# Editing a nanobody against a GIY-YIG nuclease family protein

The target, a GIY-YIG nuclease family protein from the PVC group: MARVSLSESISASDPRPAAYALLSASRQYIYKGACRNLKERLRDHQAGRCPKTRHRRPLELLHFEYCRDYSEALKMETFLKSGQGRKMLKSLLSE

The starting nanobody, 116 residues long: QVQLVESGGGLVQPGGRLRLSCAASGFTGPPFGVQWYRQSPGTERELVAAINFYLGKTDYGDSVKGRFTISRDNAKTTVYLEMNSLKPEDTATYYCSARRRGREYWGRGTQVTVSS

The two are predicted to dock like this:
């Protein structure tokens, strides 16, 4: 299947904070994060400016949710890192 | 295969009520959450309400707080938007959306018209 580039996974810059998950090319690593601007943050990952994902590129956007504010994005990130969040994210890999 | 279908729109007088439904199908597991948006001609889409199924959290646009309520039927994966005290400025096409695997899915929309 053709893979969409990381920053092209969203169509326009949305200024809302977000929580998100990125899938590595090996499909063995899922990065979870929160950010104040999703498109800008995805560009950082794509450019290798994020140490934890630099050597895992190329990356695929596995999941994202826009949030009202950054505090809510951090709560969502905590969920994504939990056992229940991890199980939900892994269920997406069988698609 | 993923499909979102809105229903319940119509013409209503100011001060009236409507209940919109968003029926979701084709997801291999429960969606993470559902959002309602609305759009009038010549404007950008506006978030109306959102519900997160895992955290149980709801959120509302400022212009609809206290008048609209989002809820779900856990047994049928249907999400509802109860709209009370409707005003002419609520006139719009209402869309539900969900996200899965980095993709956004949208219904076709249902028209709500508030006019005397």
């Amino acid at each position: 299947m053709a893979r969409v580039s990381l920053s092209e996974s969203i169509s326009a810059s949305d200024p809302r904070p977000a929580a998100y998950a990125l899938l590595s090319a090996s499909r063995q690593y899922i990065y979870k994060g929160a950010c104040r601007n999703l498109k800008e943050r995805l560009r950082d990952h794509q450019a290798g400016r994020c140490p934890k994902t630099r050597h895992r590129r190329p990356l695929e956007l596995l999941h994202f949710e826009y949030c009202r504010d950054y505090s809510e994005a951090l709560k969502m990130e905590t969920f994504l890192k939990s056992g229940q969040g991890r199980k939900m994210l892994k269920s997406l890999l069988s698609e | 295969q993923v499909q979102l279908v809105e229903s319940g729109g119509g013409l209503v007088q100011p001060g009236g009520r409507l209940r919109l439904s968003c029926a979701a199908s084709g997801f291999t597991g429960p969606p993470f959450g559902v959002q309602w948006y609305r759009q009038s001609p010549g404007t950008e889409r506006e978030l109306v309400a959102a519900i997160n199924f895992y955290l149980g959290k709801t959120d509302y646009g400022d212009s609809v707080k206290g008048r609209f309520t989002i809820s779900r039927d856990n047994a049928k994966t249907t999400v509802y938007l109860e709209m009370n005290s409707l005003k002419p400025e609520d006139t719009a096409t209402y869309y539900c959306s969900a996200r899965r695997r980095g993709r956004e899915y949208w219904g076709r929309g249902t028209q709500v018209t508030v006019s005397s």

The site combines a target strand running through Leu62, His63, Phe64 and Glu65 with helices bearing Glu72, Met76, Phe79, Met88 and Leu92. Target Arg68 and Glu95 lie in loops.

Every structure and outcome here is a model's prediction, and nothing has been measured. Numbering runs sequentially along each chain, with no antibody scheme. Each mutant is made from, and compared with, the best design so far, the incumbent.

## Phe32 to Arg

Changing CDR1 Phe32 to Arg ranks worse. The ring lies against target His63, Glu65, Met76, Phe79 and Met88, while the mutant cannot be placed reliably. This largely nonpolar patch probably accommodates a charge poorly.

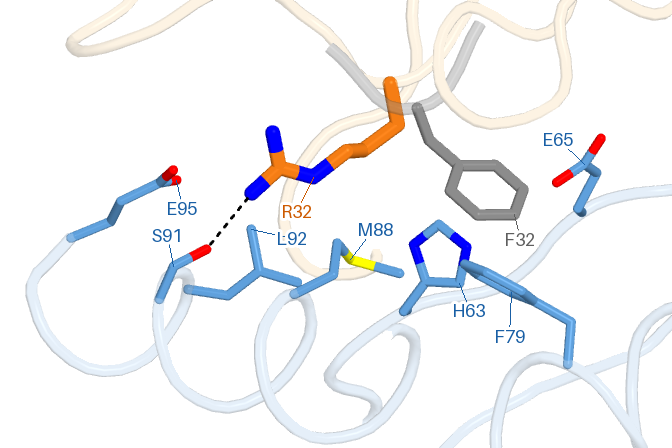
Phe32 to Arg near target His63, Glu65, Phe79 and Met88, with the old side chain gray, the new one orange and target residues blue. Throughout, dashed lines are the polar contacts of just the one model drawn; the text counts only contacts that most of the models share.

## Phe32 to Val

With Phe32 to Val, computed binding goes down sharply, and again no dependable pose emerges. Valine keeps the hydrophobic character but may be too short to replace the ring.

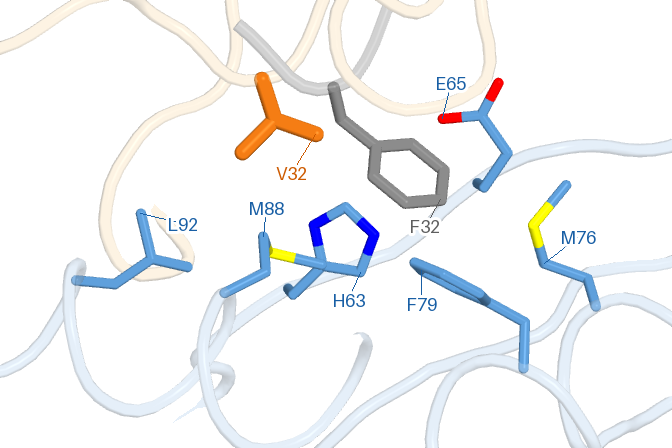
Phe32 to Val beside target His63, Met76, Phe79 and Met88.

## Arg101 to His

Arg101 to His, in CDR3, is predicted to bind more tightly and becomes the incumbent. Arginine forms a salt bridge with target Glu60 but sits near the positive Arg27. Histidine gives up both, keeps a hydrogen bond to the target's Leu92 backbone, and adds one to Glu95 plus packing on Met1. Relief from repulsion may contribute.

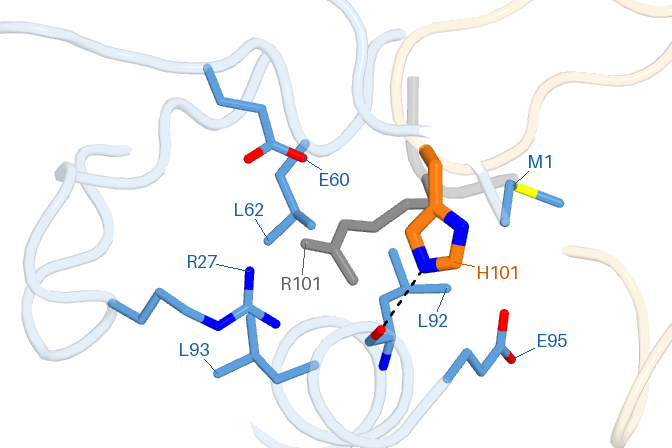
Arg101 to His among target Met1, Arg27, Glu60, Leu92 and Glu95.

## Tyr54 to Val, Lys57 to Thr, His101 to Arg

Predicted affinity rises when Tyr54 to Val and Lys57 to Thr, both in CDR2, come with His101 to Arg. All three carry forward.

Val54 touches target Met76 and Phe79, where tyrosine met Phe79, Gln84 and Met88. Thr57 replaces a salt bridge to target Glu72 with a hydrogen bond, and Arg101 regains target Glu60. The pose also shifts, bringing the nanobody framework against target Ser13, Asp14 and Arg16. No single edit can take the credit.

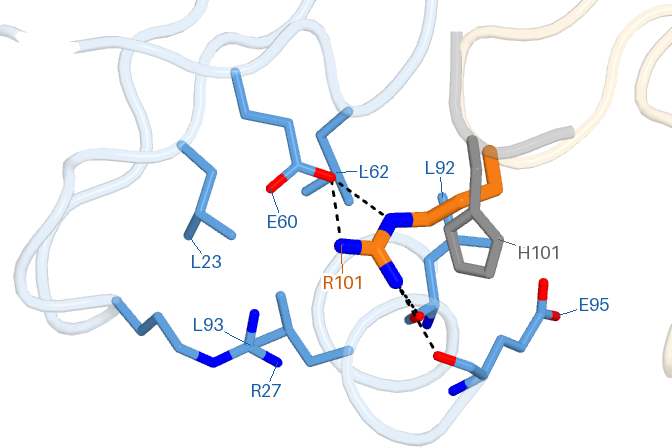
His101 to Arg near target Arg27, Glu60, Leu62 and Leu92.

## Arg99 to Pro, Arg100 to Asn, Arg101 to Asn

The CDR3 mutant combining Arg99 to Pro, Arg100 to Asn and Arg101 to Asn is expected to be a weaker binder. Salt bridges to target Glu65, Glu95 and Glu60 disappear. Pro99 still touches target Phe64 and Asn101 hydrogen-bonds to Glu95, but Asn100 finds no lasting partner. Losing charge complementarity is a plausible collective cause.

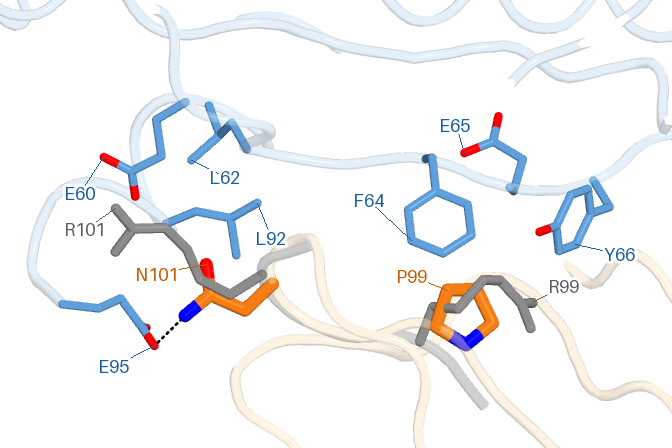
Arg99 to Pro and Arg101 to Asn beside target Glu60, Phe64, Glu65 and Glu95.

## Phe32 to Leu

Phe32 to Leu ranks better and is kept. Leucine stays against target His63 and Glu65 but leaves Met88, while binder Arg103 and Glu104 pick up target Val4 and Tyr66. A somewhat smaller hydrophobic side chain may let CDR3 settle more favorably.

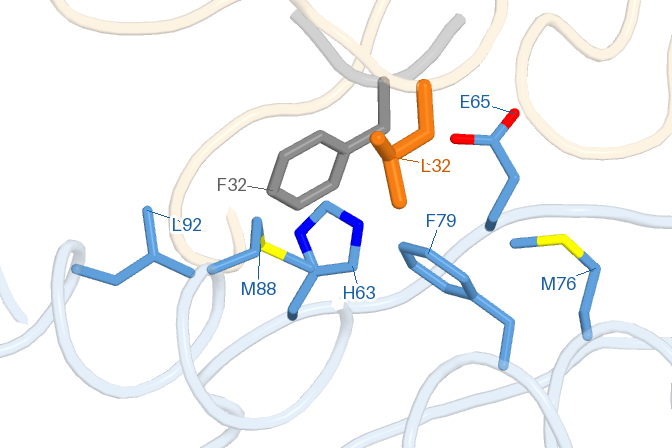
Phe32 to Leu near target His63, Glu65 and Met88.

## Glu104 to Gln

Computed binding drops steeply with Glu104 to Gln in CDR3. Glutamate rests on target Phe64 and Tyr66, whereas glutamine holds no persistent contact, and binder Arg99 loses its salt bridge to target Glu65. The negative charge may help organize this arginine-rich loop.

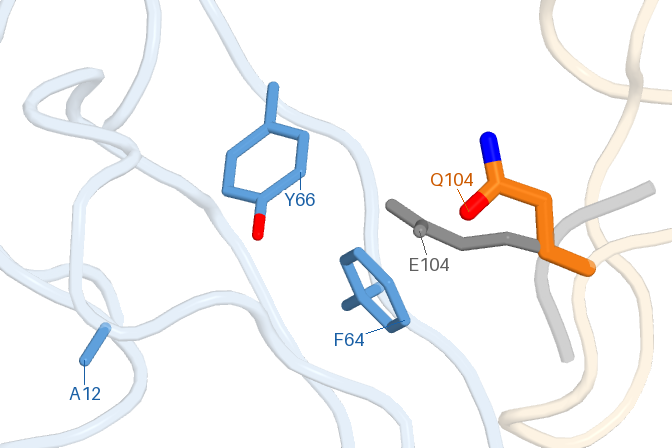
Glu104 to Gln beside target Phe64 and Tyr66.

## Leu32 to Ile

Leu32 to Ile leaves predicted affinity about level, so leucine stays. Isoleucine keeps target His63 and Glu65 and adds Met88, while binder Arg103 leaves target Val4. The position seems to accept either isomer.

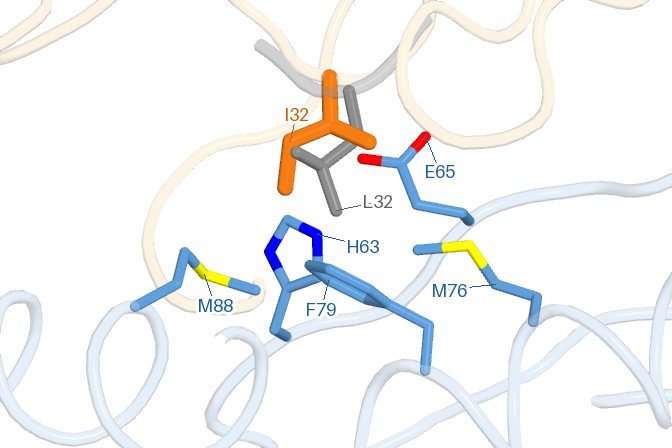
Leu32 to Ile near target His63, Glu65 and Met88.

## Arg101 to Met

The Arg101 to Met mutant is predicted to bind more weakly. Methionine avoids repulsion from target Arg3 and Arg27 and still touches Leu92, but loses Leu62 and the hydrogen bonds to the Leu92 and Glu95 backbones. Histidine also bonded to the Leu92 backbone, so a side-chain donor probably matters more than removing the charge.

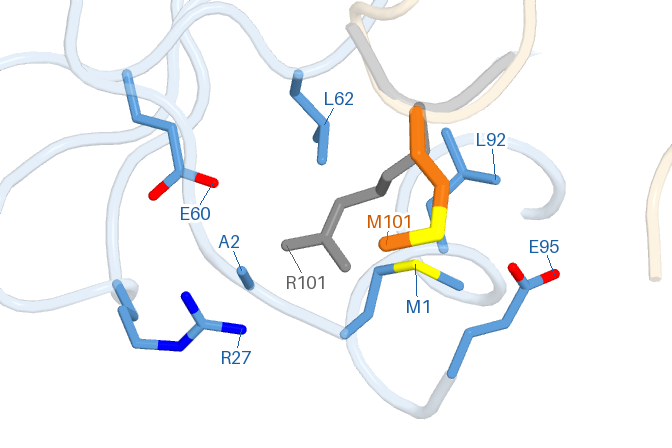
Arg101 to Met among target Arg27, Leu62, Leu92 and Glu95.

## Thr57 to Trp, Thr58 to Tyr, Arg101 to Phe

Together, Thr57 to Trp, Thr58 to Tyr and Arg101 to Phe rank far worse. In the incumbent, Thr57 hydrogen-bonds to target Glu72, the Thr58 backbone to Arg68, and Arg101 to the backbone at Leu92 and Glu95. The mutant's placement is too uncertain to read contacts from. Crowding or lost hydrogen bonds could be responsible.

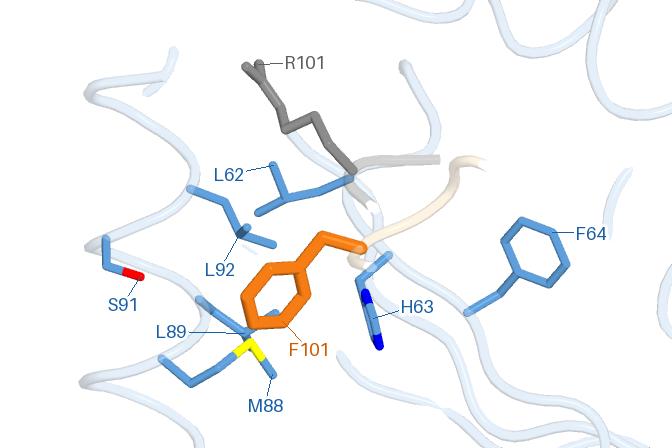
Arg101 to Phe, with the mutant laid onto the earlier design's pose, near target Leu62, His63, Met88 and Leu92.

## Asp59 to Tyr

Predicted affinity falls a long way with Asp59 to Tyr in CDR2. Aspartate lies against target Arg68, while tyrosine has no stable partner, and binder Arg101 slips off target Leu92. A small acid presumably suits the neighboring positive charge better than a bulky ring.

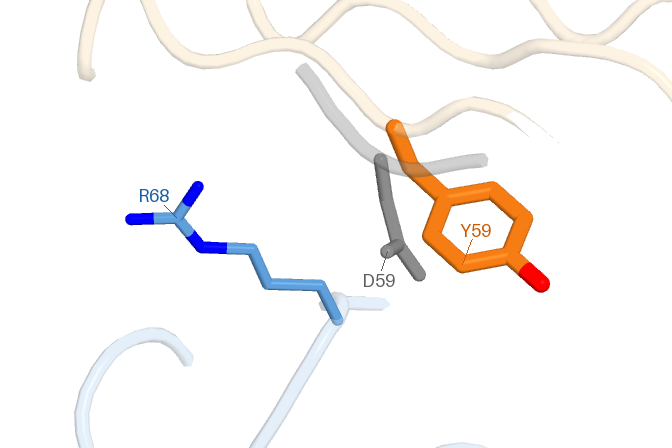
Asp59 to Tyr next to target Arg68.

## Glu104 to Phe

Glu104 to Phe is expected to be a much weaker binder. The ring touches target Phe64 and Tyr66 just as glutamate does, so those contacts do not explain the result. Both replacements remove the acid, which again suggests a role for charge.

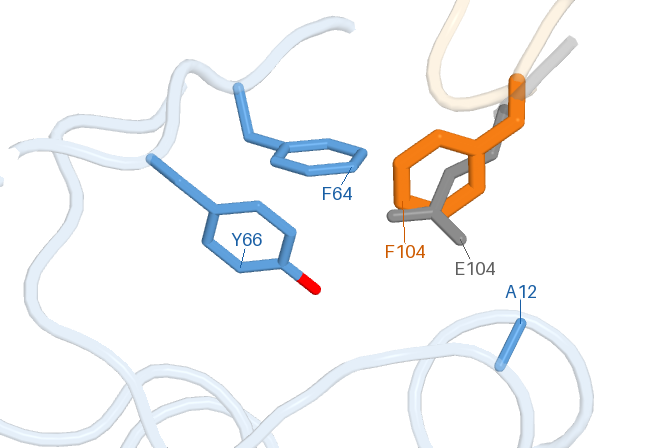
Glu104 to Phe beside target Phe64 and Tyr66.

## Gly29 to Pro

Computed binding goes up with Gly29 to Pro in CDR1, making this the incumbent. Glycine has no consistent contact, but proline sits on target Met88 and Leu92, adding nonpolar surface and perhaps stiffening the loop. Binder Thr28 loses its hydrogen bond to target Glu95. Glu104 also leaves target Phe64 and Tyr66, so its value may be indirect.

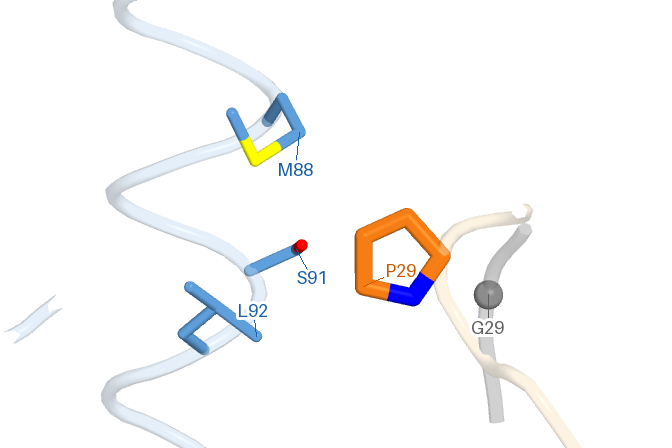
Gly29 to Pro against target Met88, Ser91 and Leu92.

## Thr57 to Ala, Asp59 to His, Gly102 to Thr

The mutant with Thr57 to Ala, Asp59 to His and Gly102 to Thr ranks much worse. Ala57 cannot hydrogen-bond to target Glu72 through its side chain, and His59 meets Arg68 without a negative charge. In CDR3, Thr102 touches target Leu61 and Phe64 but loses glycine's backbone pairing with Leu62. Any of these could contribute.

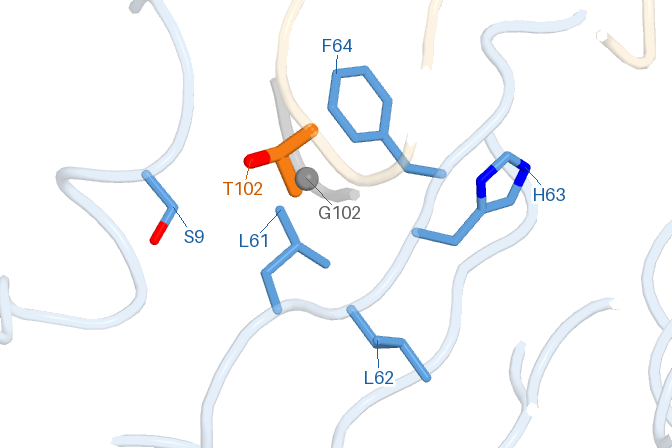
Gly102 to Thr along target Leu61, Leu62, His63 and Phe64.

## Leu32 to Val, Thr57 to Ser, Arg100 to Gln

Combining Leu32 to Val, Thr57 to Ser and Arg100 to Gln lowers predicted affinity. Val32 exchanges target Phe79 and Met88 for Met76. Ser57 keeps the hydrogen bond to target Glu72 but leaves Arg68. Gln100 loses the salt bridge to target Glu95 and only grazes Leu92. Shorter side chains seem to thin the interface, though their effects cannot be separated.

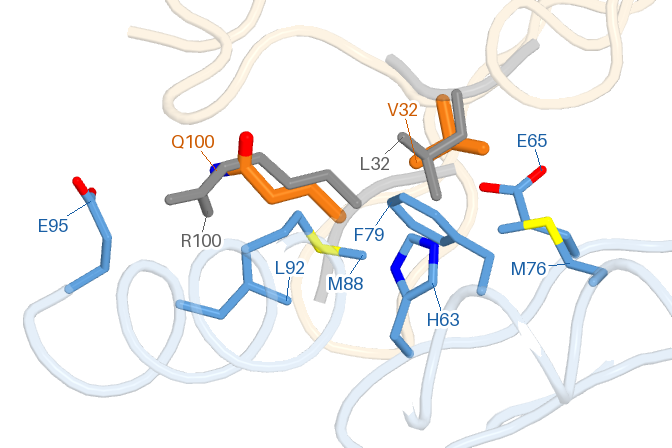
Leu32 to Val and Arg100 to Gln near target Met76, Phe79, Met88, Leu92 and Glu95.

## Val54 to Ile, Thr57 to Phe, Arg99 to Pro

Val54 to Ile, Thr57 to Phe and Arg99 to Pro give a mutant predicted to bind far more weakly. Ile54 keeps target Phe79 but loses Met76, Phe57 touches Glu72 without a hydrogen bond, and Pro99 forfeits the Glu65 salt bridge. The nanobody also moves, pulling Pro29 off target Met88. The lost polar pairings may share the blame.

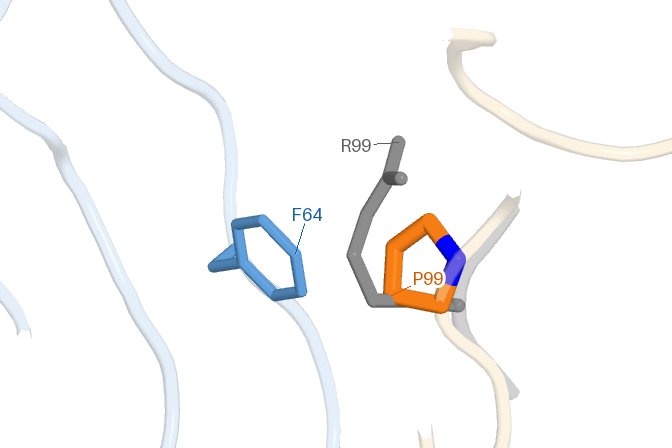
Arg99 to Pro beside target Phe64, with the old binder laid onto the new pose.

## What this target wants

The best design overall: QVQLVESGGGLVQPGGRLRLSCAASGFTPPPLGVQWYRQSPGTERELVAAINFVLGTTDYGDSVKGRFTISRDNAKTTVYLEMNSLKPEDTATYYCSARRRGREYWGRGTQVTVSS

It carries Gly29 to Pro, Phe32 to Leu, Tyr54 to Val and Lys57 to Thr. It ranks far better than the start, and its interface is predicted with confidence.

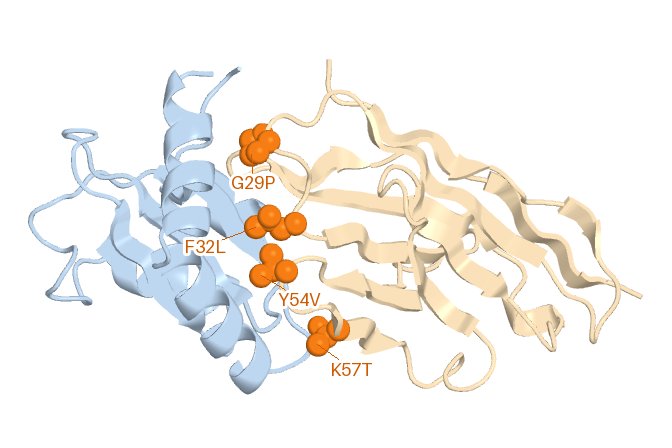
The final complex, with the target pale blue, the binder pale orange and side chains that differ from the start as orange spheres.

The predictions favor compact hydrophobic residues over target Met76, Phe79, Met88 and Leu92: Pro at binder position 29, Leu or Ile at 32, and Val at 54, though Val54 is only tested alongside other edits.

In CDR2, they favor Thr57 hydrogen-bonding to target Glu72 and Asp59 beside target Arg68. In CDR3, Arg99 and Arg100 pair with target Glu65 and Glu95, and Gly102 pairs with the target strand at Leu62, though these three are never changed alone. Position 101 appears to need a donor, Arg or His, that reaches the target's Leu92 backbone.

The predictions argue against Arg or Val at binder position 32, Met at 101, Tyr at 59 and removing the acid at 104. Combinations that put aromatic rings at 57 or strip arginines from CDR3 also rank poorly.